# An antibody Fv against butyrophilin-like protein 9

The target is the Ig-like V-type domain of human butyrophilin-like protein 9.

Target sequence: EVEFPCHLWPQLDAQQMEIRWFRSQTFNVVHLYQEQQELPGRQMPAFRNRTKLVKDDIAYGSVVLQLHSIIPSDKGTYGCRF

Starting Fv, numbered sequentially along each chain: VH: EVQLVESGGGLVQPKGSLKLSCAASGFTFHLATMNWVRQAPGKGLEWVARIEGRASGSVTYYADSVKDRFTISRDDSQSMLYLQMNNLKTEDTAMYYCVRFSKGYWGQGTSVTVSS VL: DIQMTQSPASLSASVGETVTITCRASGNIYGQVAWFQQKQGKSPQLLVYNANKLADGVPSRFSGSGSGTQYSLKINSLQPEDFGSYYCQHHLNYFYTFGGGTKLEIK

Computed backbone of the complex, before any changes:
């Protein structure tokens, strides 16, 4: 399991924001949170059912994406944006 | 059921040391940003220290009043938060609370008295 | 660091009255303020976060408001269980700062 944190600074409420995790380019969607829900249909197929968004601190501008069942092809550069 | 249980308080002389502990249960501890807050007798609340979750590198932050004397730390395998307090002063006398601010979780506190 | 100035320091009121407690920040905190209630001998409890969002289980007679540097907690129709101390706190950055507190006493 690998965890990817994403933080707003300053600590703003991110509940109403779009939050996107991507691999290399922003269009390579690893996980999408939009309109207060997670959108698995927008994920690259390779990541479906392997990601979990931890939203416990989202009102404080912090989230963590968990990626489980790691495979060698997951190697690469990951980013997030609000 | 969420619980935060502090321990390790007591009576100590100035320039002495104490280590406070907080046992956490009922939530995934390694994901939580944790804090210590203190309250001197009859006084208001004062934030003391913050430690971020494991994914964020467990980065630490301190109030100016305790910087270089106190060390916040965590043991995620045991769900424990710590506060090592060195070179204690009488103004450090307070009830110390273990806190997760984003969820509003507070322990019941442990009392520290610094007196000669 | 952002300083929080809370007023009044103490307040006497009767059951059924409406009271307002204010907090002024030394700089813009963009609504990143929380309010806590502390009953005598107990740990603080979260009432409001992000200026105006009620924490789970908090009665609707509590409300928060404000923007920029000025924020308020309003308690409508005071109940006997509302007496105690109240604190504001900014949560804009990683250095959380509390106001000095307001002691709300029964008249």
């Amino acid at each position: 399991e690998v965890e990817f944190p994403c933080h707003l600074w300053p600590q703003l409420d991110a509940q109403q924001m779009e939050i996107r995790w991507f691999r290399s380019q922003t269009f390579n969607v690893v996980h999408l949170y939009q309109e207060q829900q997670e959108l698995p249909g927008r994920q690259m197929p390779a990541f479906r059912n392997r990601t979990k968004l931890v939203k416990d601190d989202i009102a404080y501008g912090s989230v963590v994406l968990q990626l489980h069942s790691i495979i060698p092809s997951d190697k690469g550069t990951y980013g997030c944006r609000f | 059921e969420v619980q935060l249980v502090e321990s390790g308080g007591g009576l100590v002389q100035p320039k002495g040391s104490l280590k406070l502990s907080c046992a956490a249960s009922g939530f995934t501890f390694h994901l939580a940003t944790m804090n210590w807050v203190r309250q001197a007798p009859g006084k208001g609340l004062e934030w003391v220290a913050r430690i971020e979750g494991r994914a964020s590198g467990s980065v630490t932050y301190y109030a100016d009043s305790v910087k270089d004397r106190f060390t916040i730390s965590r043991d995620d395998s045991q769900s424990m938060l710590y506060l090592q307090m060195n070179n204690l002063k009488t103004e450090d006398t307070a009830m110390y609370y273990c806190v997760r601010f984003s969820k509003g979780y507070w322990g019941q506190g442990t009392s520290v008295t610094v007196s000669s | 660091d952002i300083q929080m100035t809370q007023s009044p320091a103490s307040l006497s009121a009767s059951v059924g009255e409406t009271v307002t407690i204010t907090c002024r920040a030394s700089g813009n905190i963009y609504g990143q303020v929380a309010w806590f209630q502390q009953k005598q001998g107990k740990s603080p409890q979260l009432l409001v976060y992000n200026a105006n969002k009620l924490a789970d289980g908090v009665p609707s007679r509590f409300s928060g408001s404000g923007s920029g540097t000025q924020y308020s907690l309003k308690i409508n129709s005071l109940q006997p269980e509302d007496f105690g101390s109240y604190y504001c706190q900014h949560h804009l950055n990683y250095f959380y700062t509390f106001g000095g507190g307001t002691k709300l006493e029964i008249k």

All structures and outcomes here are computed predictions, with no experimental check.

## The heavy-chain loops

Trial 1 combines heavy-chain S56->P and S102->G with light-chain Q32->S, and predicted binding suffers badly. No reliable pose emerges. The heavy-chain serines hydrogen-bond to target H7 and D57, respectively, and losing both hydroxyls may be the cost.

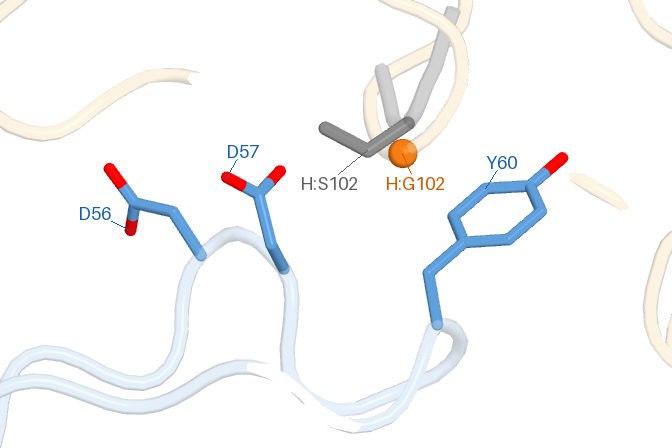
Heavy-chain S102->G beside target D56, D57 and Y60, with the old side chain gray, the new orange and the target blue. Only one of the repeated predictions is pictured each time, with dashes for its possible hydrogen bonds; a bond that most other predictions lack is treated as absent in the text.

In trial 2, the binder bearing heavy-chain S56->H, S102->Y and K103->H is predicted to underperform the parent sequence. The new side chains form hydrogen bonds to target S62, Q11, D56 and D57. However, position 56 lets go of target H7, heavy-chain A55 leaves target P5, and the light chain loses its K53 salt bridge to target D13 and its H91 backbone bond to target Q11. The larger rings may shift the whole fit.

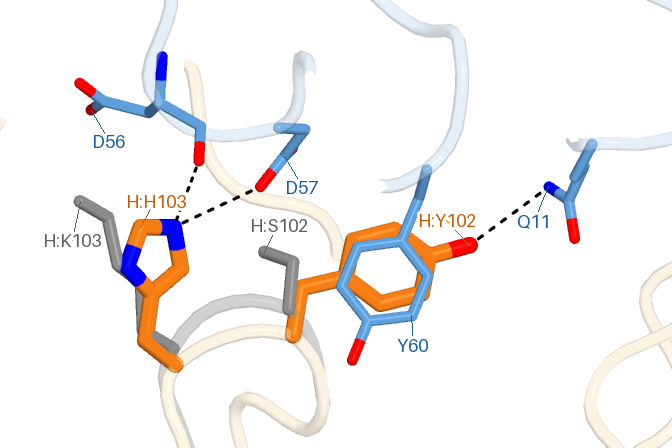
Heavy-chain S102->Y and K103->H with target Q11, D56, D57 and Y60.

With heavy-chain H30->N, A55->S and S56->R in trial 3, predicted affinity falls sharply. The complex is too uncertain to read. The original residues meet target E3, P5 and H7 along one strand, where arginine may be too long to stand in for serine.

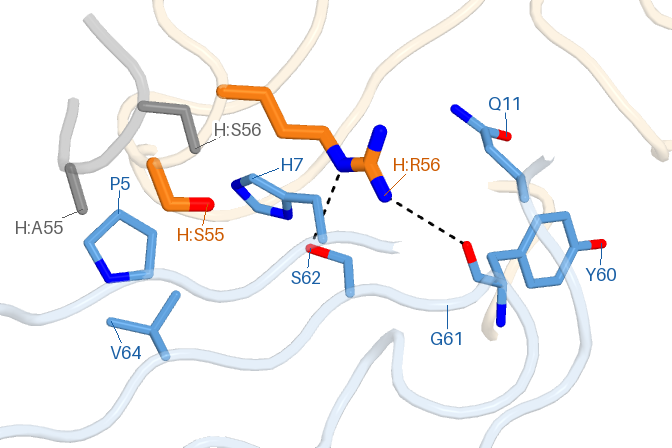
Heavy-chain S56->R and A55->S near target P5, H7, S62 and V64.

Following heavy-chain H30->R and S102->G and light-chain L92->I in trial 4, modelled binding is reduced. The arginine turns a hydrogen bond with target E3 into salt bridges with E1 and E3, and the isoleucine keeps the leucine's contacts. Glycine, though, hardly reaches target D57 and Y60, and heavy-chain K103 slips off target D56. These losses seem to outweigh the new charge pairing.

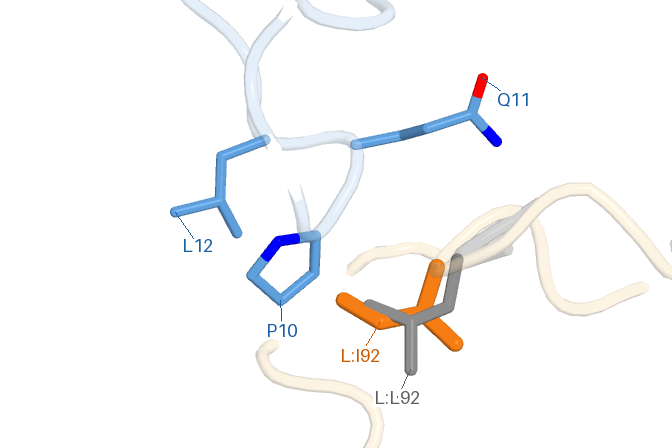
Light-chain L92->I beside target P10, Q11 and L12.

Trial 5 introduces heavy-chain L31->H and S102->T with light-chain Y30->R, and predicted binding weakens. No dependable pose is available. The leucine rests on target V54 and V64, a nonpolar patch that may suit histidine poorly, while the tyrosine only grazes target L12.

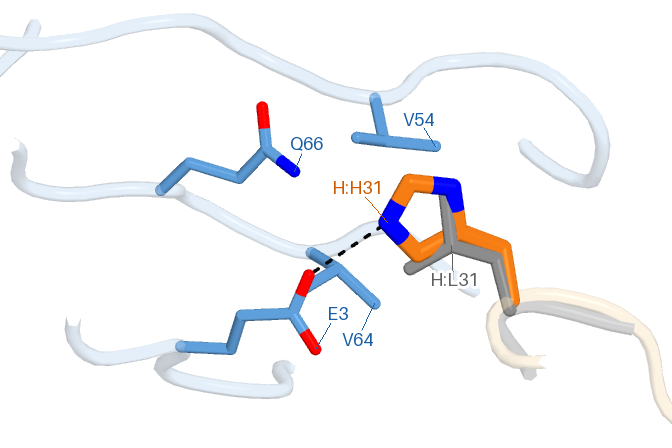
Heavy-chain L31->H among target E3, V54, V64 and Q66.

## The light-chain loops and the target's aspartates

In trial 6, the binder bearing light-chain N50->Y, L92->F and Y94->K is expected to fall far short of the parent sequence. Its placement is unresolved. Tyrosine may crowd the site where asparagine bonds to target D13 and the A59 backbone, and lysine removes a ring that lies against target W9 and Q11.

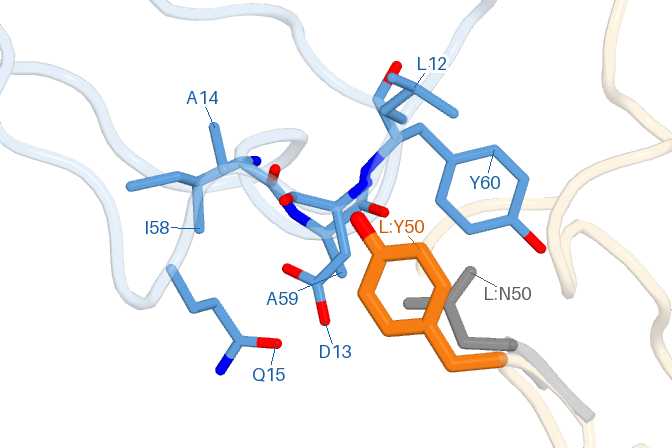
Light-chain N50->Y, laid onto the earlier pose, near target D13, A59 and Y60.

With heavy-chain R100->E, S102->E and K103->R in trial 7, computed affinity drops steeply. No credible pose results. R100 forms salt bridges with target D56 and D57, so the new glutamates probably replace attraction with repulsion.

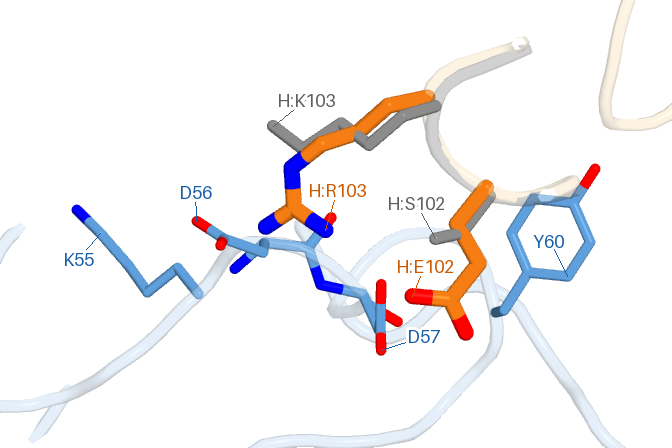
Heavy-chain S102->E and K103->R, laid onto the earlier pose, with target K55, D56, D57 and Y60.

Following heavy-chain K103->H and light-chain Y30->I and H91->I in trial 8, predicted binding is greatly reduced. The docking is uncertain. Light-chain H91 bonds to target Q11 through its backbone, which isoleucine could also do, so losing its ring against target Y60 is a likelier problem. The lysine's contact with target D56 may also matter.

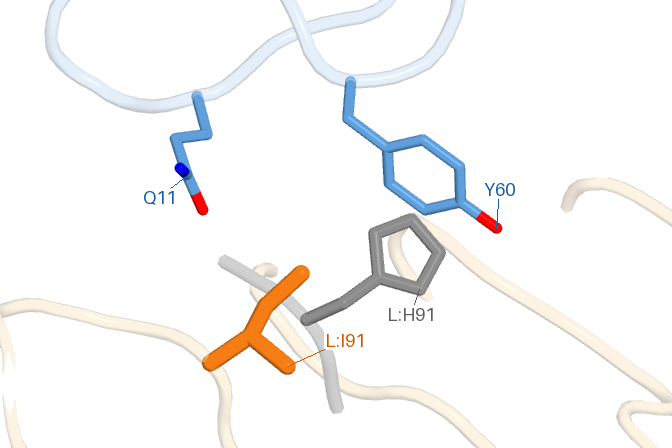
Light-chain H91->I with target Q11 and Y60.

Trial 9 joins heavy-chain L31->F and S56->I to light-chain Y96->W, and modelled binding suffers heavily. No clear pose forms. The replacements remove the hydroxyls available to target H7 and Q11, and phenylalanine may be too bulky for the target's valine patch.

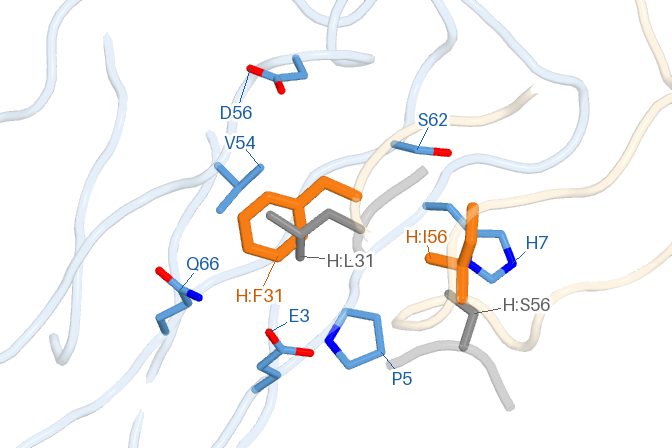
Heavy-chain L31->F and S56->I near target P5, H7, V54 and Q66.

In trial 10, the binder bearing heavy-chain R50->F and S102->D and light-chain Y96->M is predicted to do far worse than the parent sequence. Its pose cannot be trusted. Both R50 and Y96 hydrogen-bond to target Q11, a role their nonpolar successors cannot fill, and aspartate again puts negative charge near target D57.

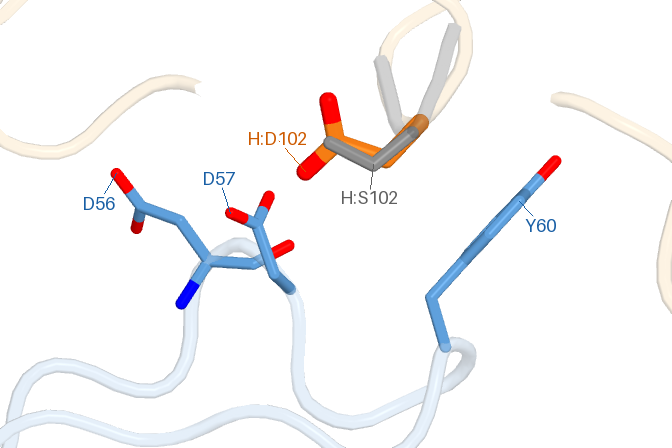
Heavy-chain S102->D, laid onto the earlier pose, beside target D56, D57 and Y60.

## The target's P5 strand and Q11 loop

With heavy-chain A55->S and light-chain Q32->T and L92->I in trial 11, predicted affinity rises, and this becomes the parent sequence. Serine keeps target P5 and also reaches E3. Threonine gives up target Q11 but stays on L12, and isoleucine preserves the P10 packing and Q11 backbone bond. These modest contact changes do not settle which replacement helps, but A55->S and L92->I evidently need not be harmful, despite trials 3 and 4.

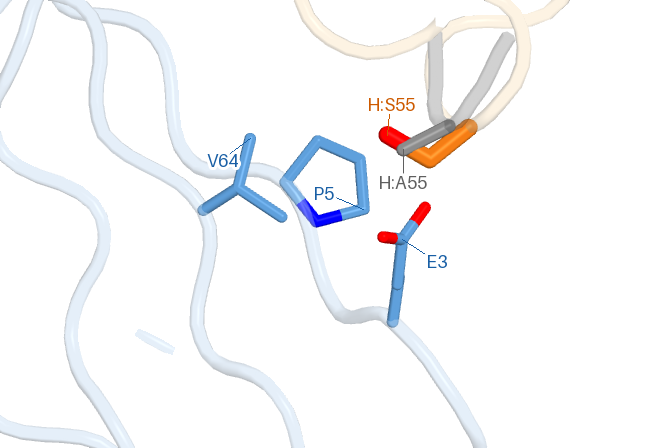
Heavy-chain A55->S with target E3, P5 and V64.

Following heavy-chain S102->T and light-chain N50->V and I92->F in trial 12, predicted binding is enhanced, and all three enter the parent sequence. Threonine retains the hydrogen bond to target D57 and the packing on D57 and Y60. Valine trades hydrogen bonds for packing on target D13 and A59, while phenylalanine keeps the contacts with target P10 and Q11. Added nonpolar surface may explain the gain. The threonine and phenylalanine also appear in trials 5 and 6, so those losses probably depend on the accompanying residues.

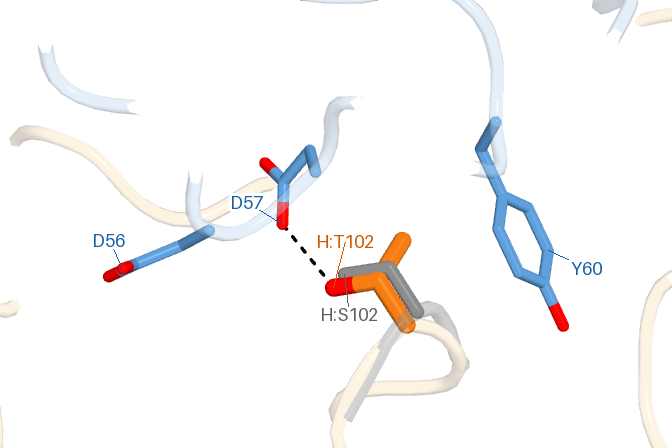
Heavy-chain S102->T beside target D56, D57 and Y60.

Trial 13 brings heavy-chain L31->V and S55->G together with light-chain Y96->R, and expected binding deteriorates severely. No convincing pose remains. The smaller heavy-chain residues may withdraw from target V54, V64, E3 and P5, and arginine may not reproduce the tyrosine's bond to target Q11.

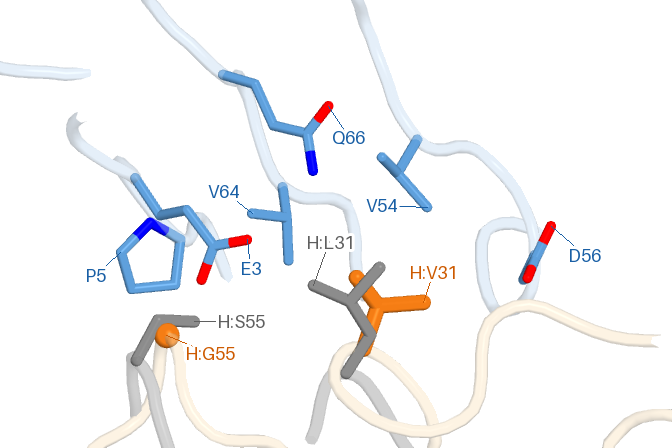
Heavy-chain L31->V and S55->G near target E3, P5, V54 and V64.

In trial 14, the binder bearing heavy-chain S56->V and F101->S and light-chain Y94->F is predicted to trail the parent sequence by a wide margin. The complex is poorly defined. Valine cannot hydrogen-bond to target H7. Heavy-chain F101 only brushes target Y60 but might support its own loop, and light-chain position 94 loses a hydroxyl near target W9 and Q11.

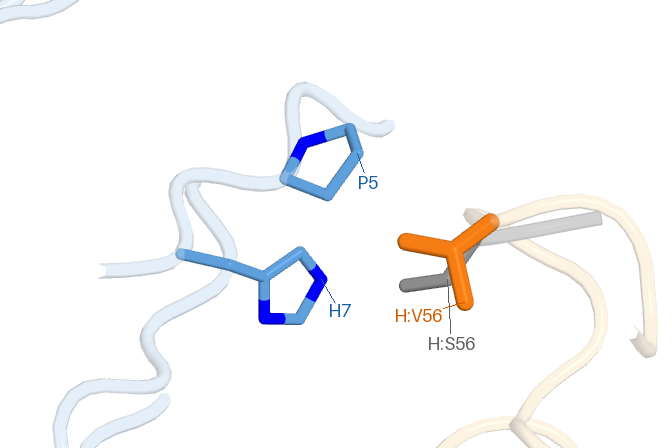
Heavy-chain S56->V with target P5 and H7.

With heavy-chain T102->N and light-chain V50->N and F92->I in trial 15, computed affinity falls. The heavy-chain asparagine still packs on target D57 and Y60 but makes no hydrogen bond. The light-chain asparagine regains the target A59 backbone without engaging D13, and isoleucine keeps the phenylalanine's contacts. Looser holds on both aspartates may account for the decline.

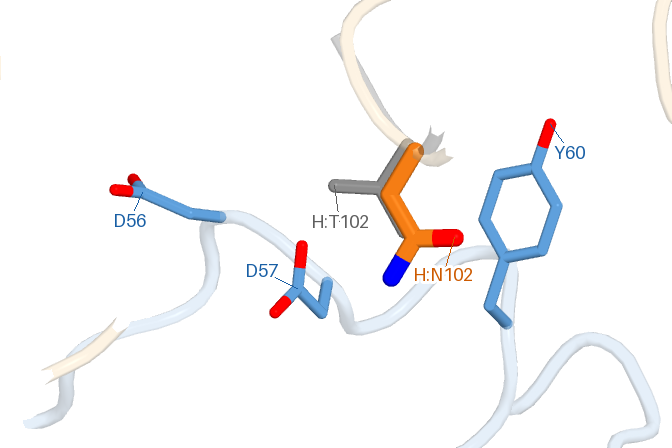
Heavy-chain T102->N beside target D56, D57 and Y60.

## The whole interface

The best design comes from trial 12, carrying heavy-chain A55->S and S102->T and light-chain Q32->T, N50->V and L92->F. It is predicted to bind far better than the start, with moderate confidence in the interface.

Final sequence: VH: EVQLVESGGGLVQPKGSLKLSCAASGFTFHLATMNWVRQAPGKGLEWVARIEGRSSGSVTYYADSVKDRFTISRDDSQSMLYLQMNNLKTEDTAMYYCVRFTKGYWGQGTSVTVSS VL: DIQMTQSPASLSASVGETVTITCRASGNIYGTVAWFQQKQGKSPQLLVYVANKLADGVPSRFSGSGSGTQYSLKINSLQPEDFGSYYCQHHFNYFYTFGGGTKLEIK

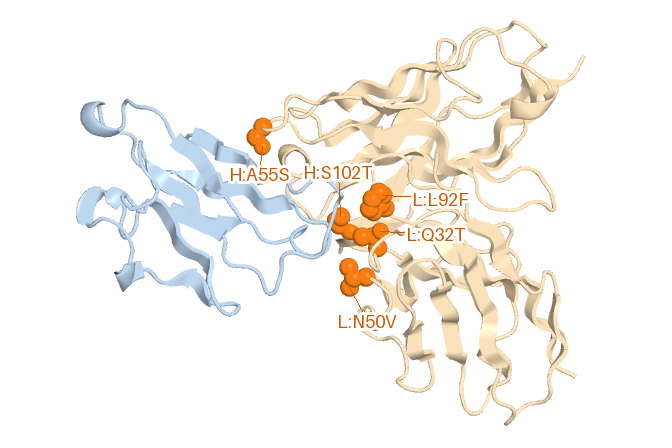
The final complex, with the target pale blue, the binder pale orange and side chains that differ from the start as orange spheres.

Because replacements always come in groups, each positional preference is an inference. The predictions favor surrounding target Q11 with hydrogen bonds from heavy-chain R50, light-chain Y96 and the backbone of light-chain residues 91 to 93. Nearby, they favor light-chain F92 on target P10, Y94 on target W9, a compact T32 on target L12, and V50 and K53 at target D13.

At target D56, D57 and Y60, they favor a positive heavy-chain R100 and a small hydroxyl side chain at 102. Along the target strands, they favor heavy-chain H30 at E3, small serines at 55 and 56 against P5 and H7, and L31 on V54 and V64.

They argue against acidic residues facing target D56 and D57, against removing the partners of target Q11, and against replacing heavy-chain L31 or S56 or light-chain Y96, since every variant altered at those positions is predicted to bind less well.